User: How does a small helical binder grip a site where greasy side chains sit among charged ones? The target is a bacterial DUF1311 domain-containing protein.

Target: MRAVIFILSLLALPLSAKNHPTAECRWLYDRMAALKLAIKQGDALGTREELARWQVEFHNKQCHQYDY

Starting minibinder: SSEVVRRFIEAIRAHMERLRRLDSEEARRLLEIFERAAELAKRGVESALEALRLILRAVMKHLPSDSEIYRAFRSEFVFFRIELRQLIRERSA

Reply: It has to cover the nonpolar parts without stranding the charges. The target offers helical A34, L35 and A38, a loop carrying D43, L45 and G46, and acidic E49 and E50. Binder helices 3 and 4 face them. Every effect here rests on computed structures and scores, not measurements.

User: What do the binder mutations R74->K, R81->V and R85->H do?

Reply: They are predicted to impair binding severely. On helix 4, R74 forms a salt bridge with target E50, R81 hydrogen-bonds to T47 and the L45 backbone, and R85 pairs with D43. The variant has no reliable pose. Shorter side chains may miss these partners, but the blame cannot be divided.

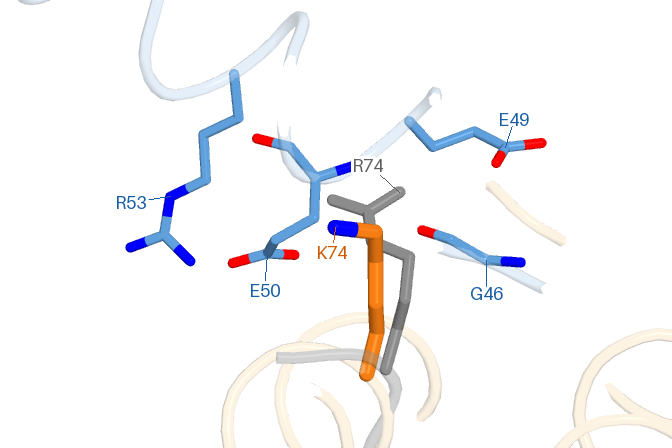
R74->K overlaid on the earlier pose near G46, E49, E50 and R53, with the old side chain gray, the new orange and target residues blue. Each close-up shows one of several predicted models, with close polar atoms joined by dashes; the text goes by what most predictions agree on, which may be fewer bonds.

User: And I82->M?

Reply: It ranks far lower. I82, on helix 4, rests against target A34, L35 and A38, while methionine yields no dependable placement. This patch probably suits a compact, branched side chain over a long, flexible one.

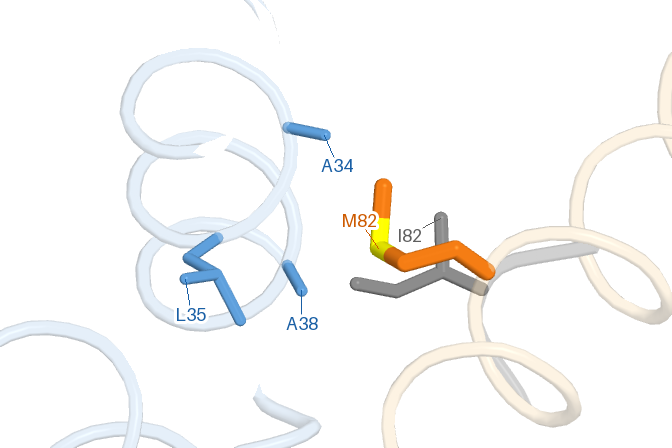
I82->M overlaid on the earlier pose beside target A34, L35 and A38.

User: What about R74->F, F79->N and R89->E?

Reply: The variant is much inferior by the score. These helix 4 mutations remove the charge facing target E50, the ring against R31, L35 and E50, and the hydrogen-bond donor to Q41. Any of these losses could explain the uncertain pose.

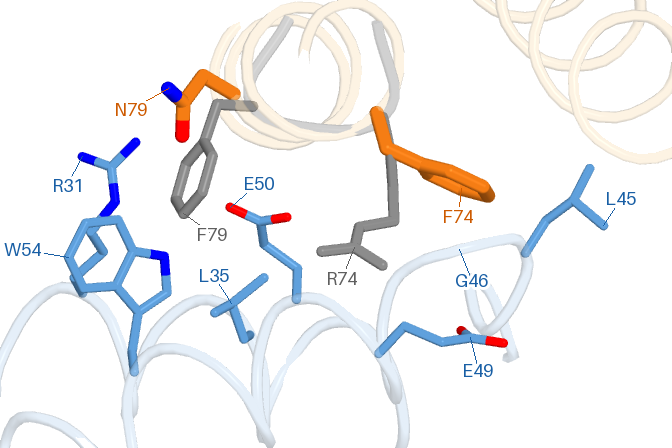
R74->F and F79->N overlaid on the earlier pose near target R31, L35, E49 and E50.

User: How does L87->E fare?

Reply: It ranks higher and becomes the template, the design that the next step builds on. Neither residue at this helix 4 position touches the target consistently, so contacts do not explain the gain.

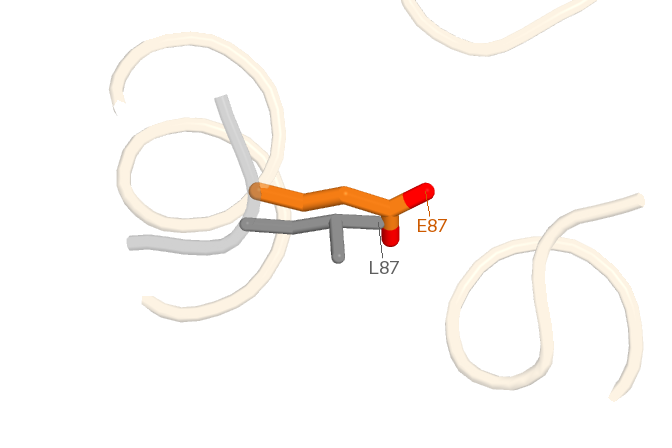
L87->E, with no target residue close enough to draw.

User: Next, M60->Y with V78->W?

Reply: A much weaker binder is expected. M60 on helix 3 lies against target L45, and V78 on helix 4 against G46 and T47. With the aromatics, the pose is uncertain. Glycine allows a close approach, which bulky rings may obstruct.

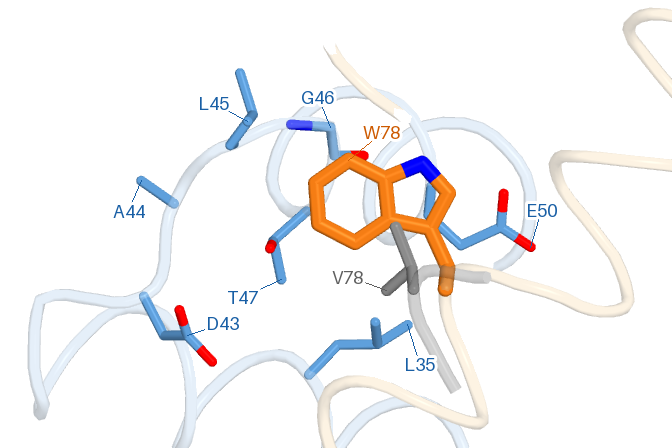
V78->W overlaid on the earlier pose near target L45, G46 and T47.

User: What does F79->L do alone?

Reply: It ranks far below the template. The ring covers target L35 and touches R31 and E50, whereas leucine gives no trustworthy pose. Being hydrophobic seems insufficient here, and a broad, flat side chain may be needed.

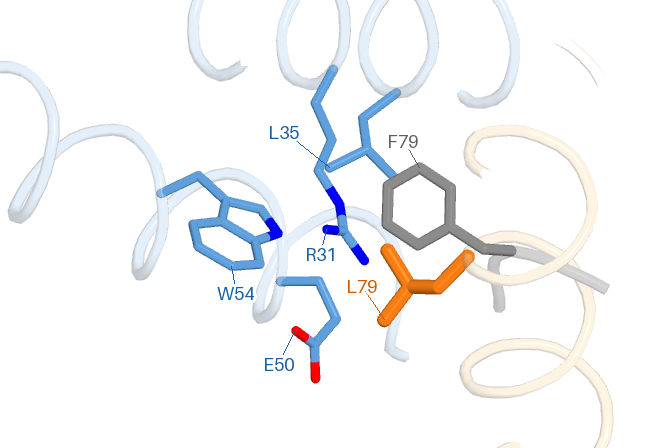
F79->L near target R31, L35, E50 and W54.

User: And R74->Q with R85->V?

Reply: The pair is predicted to impair binding greatly. Neutral residues cannot keep the salt bridges to target E50 and D43, a plausible reason why the model no longer places the binder with confidence.

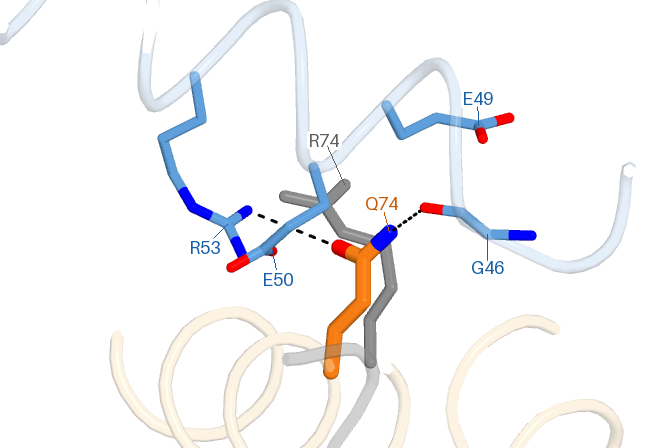
R74->Q near target G46, E49, E50 and R53.

User: What about L56->M, M60->F and F79->A?

Reply: This step ranks far lower. The first two alter helix 3 where it meets target L45, and alanine strips away the ring over L35. No clear pose emerges. Given the leucine result, losing F79 could be enough.

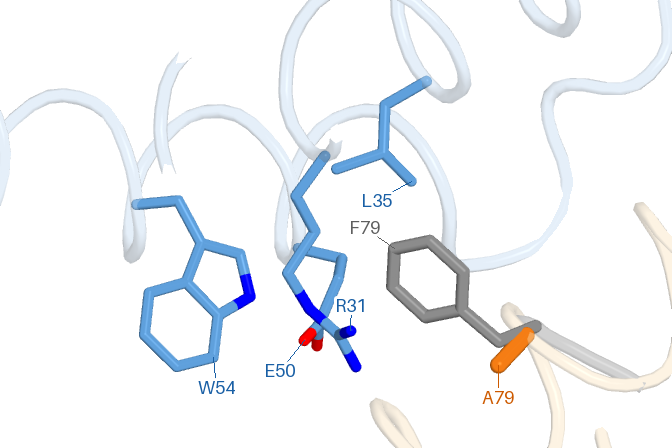
F79->A overlaid on the earlier pose near target R31, L35, E50 and W54.

User: How about L52->V with M60->L?

Reply: This is superior by the score, and both carry forward. On helix 3, L60 keeps methionine's contact with target L45 and adds G46, while binder V78 gains E50. Position 52 has no lasting contact before or after. Leucine may fit the loop more snugly, though neither mutation is tested alone.

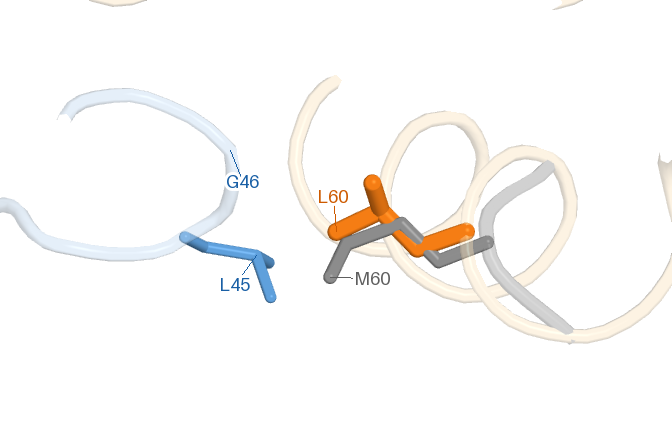
M60->L beside target L45 and G46.

User: And L60->M, R74->K and R81->M?

Reply: They are expected to give a far weaker binder. M60 only grazes target L45 and G46. K74 pairs with E49 but gives up E50 and G46. M81 still touches L45, but loses arginine's D43 salt bridge and its hydrogen bonds to the L45 backbone and T47. Binder R53 picks up L45, which apparently cannot offset the thinner polar network.

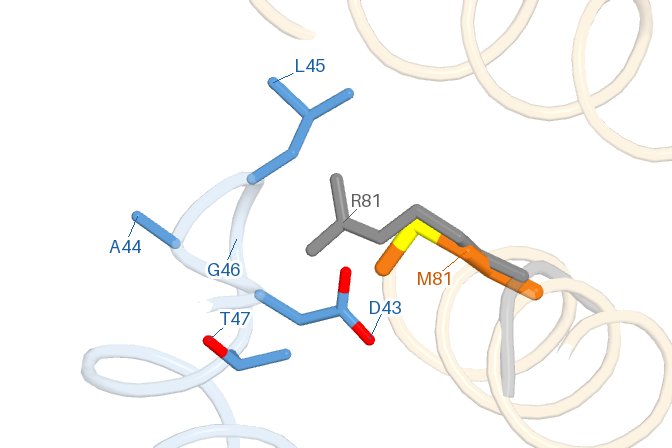
R81->M near target D43, L45, G46 and T47.

User: What does L56->F do?

Reply: It is predicted to impair binding. The ring still meets target L45, and binder Y70 gains a hydrogen bond to E49. However, binder R57 loses L45, L60 loses G46, and S75 loses its hydrogen bond to E50. The extra bulk probably shifts the fit.

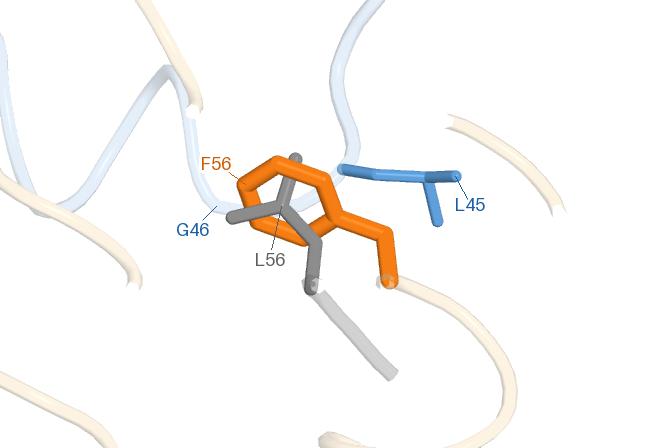
L56->F beside target L45 and G46.

User: What about E76->T, E90->R and S92->A?

Reply: Together they are predicted to improve binding, and they join the template. None of these helix 4 positions has a steady target contact, old or new. Elsewhere, binder Y70 hydrogen-bonds to target E49, and R74 now bridges both E49 and E50. Removing two negative charges and adding a positive one may suit this acidic site, but no single mutation can be credited.

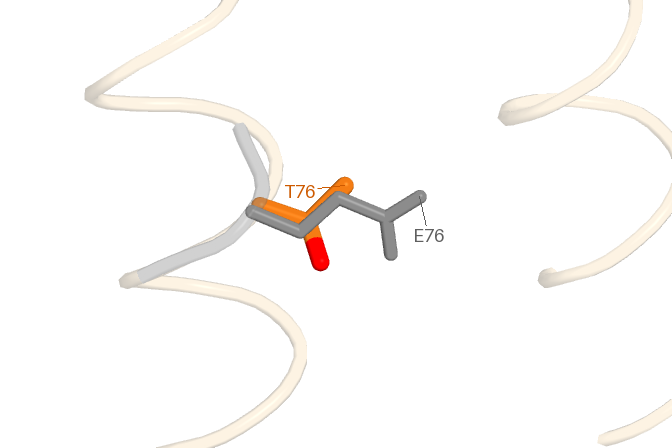
E76->T, with no target residue close enough to draw.

User: And R74->E?

Reply: It ranks far lower. Arginine pairs with target E49 and E50, while glutamate leaves the pose unresolved, probably through repulsion. This isolates position 74 as sensitive.

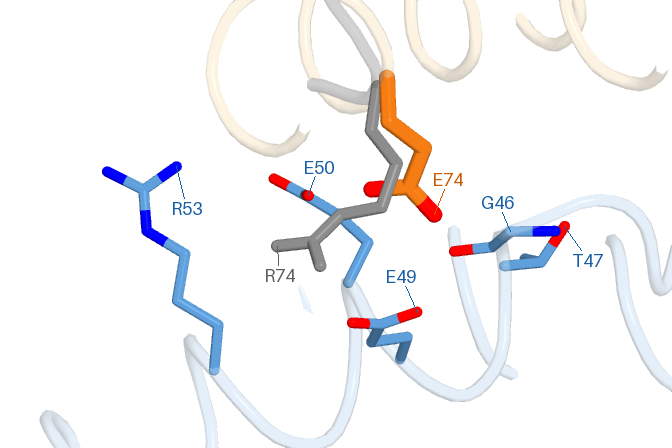
R74->E overlaid on the earlier pose near target G46, E49, E50 and R53.

User: How does R6->E compare?

Reply: It ranks about level, so the template stays. This helix 1 position has no regular target contact with either charge, which probably explains the tolerance.

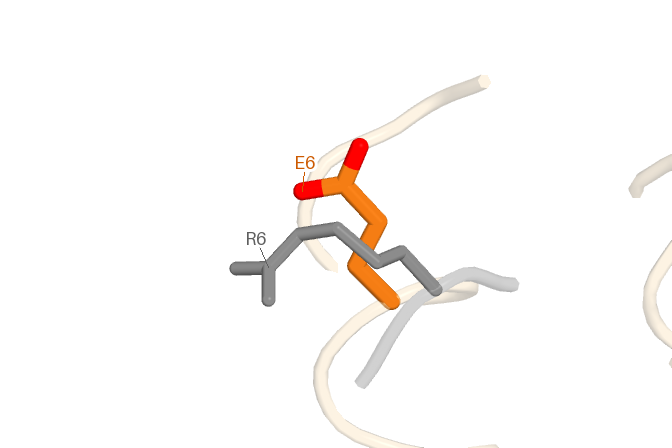
R6->E, with no target residue close enough to draw.

User: What of L56->K, R57->K and R89->Y?

Reply: The variant is far inferior by the score, with no convincing pose. L56 and R57 both lean on target L45, and R89 hydrogen-bonds to Q41. Putting a charge in place of leucine against L45 may be costly, though the effects are not separated.

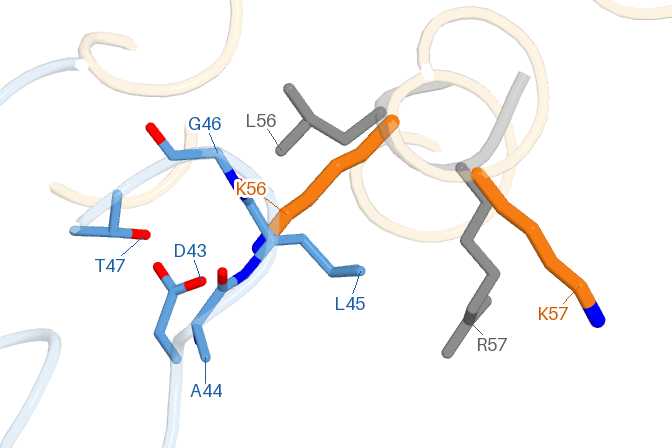
L56->K and R57->K overlaid on the earlier pose near target D43, L45 and G46.

User: And Y70->I with V78->L?

Reply: A much weaker binder is expected, and its placement is uncertain. On helix 4, isoleucine lacks the hydroxyl for target E49, and leucine may crowd G46, T47 and E50 where valine fits. Either could be responsible.

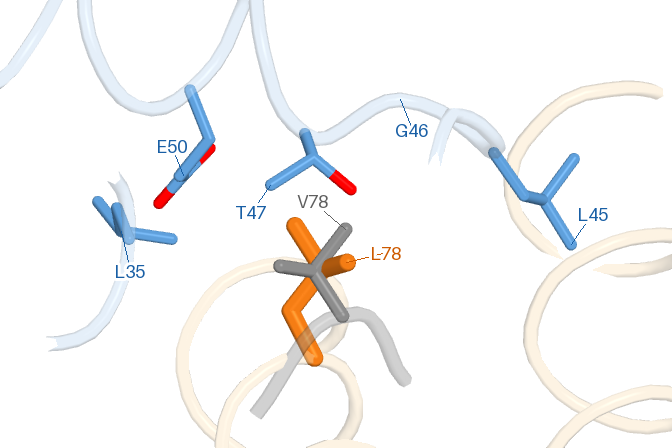
V78->L near target L45, G46, T47 and E50.

User: Which design comes out best?

Reply: The one carrying L52->V, M60->L, E76->T, L87->E, E90->R and S92->A. It ranks far above the start, with a confidently predicted interface.

Its sequence: SSEVVRRFIEAIRAHMERLRRLDSEEARRLLEIFERAAELAKRGVESALEAVRLILRAVLKHLPSDSEIYRAFRSTFVFFRIELRQEIRRRAA

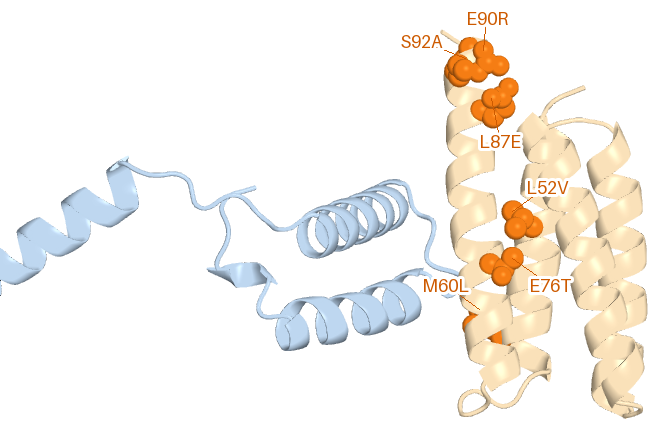
The final complex, with the target pale blue, the binder pale orange and side chains that differ from the start as orange spheres.

User: So what does this target want?

Reply: The predictions favor a closely fitted nonpolar center: binder F79's ring on target L35, branched I82 on A34, L35 and A38, and leucines at 56 and 60 against L45. Small V78 appears to suit G46 and T47.

Around that center they favor binder R74 against target E49 and E50, supported by hydrogen bonds from Y70 and S75. Arginines at 81, 85 and 89 also look worth keeping, although they only change in groups. In the best design, R81 touches target D43, and the other two hydrogen-bond to Q41.

They disfavor added bulk against the target's loop, a smaller side chain at binder position 79, methionine at 82 and negative charge at 74. The predicted gains come from steps that leave the helix 4 contact residues intact and mostly alter positions outside the interface.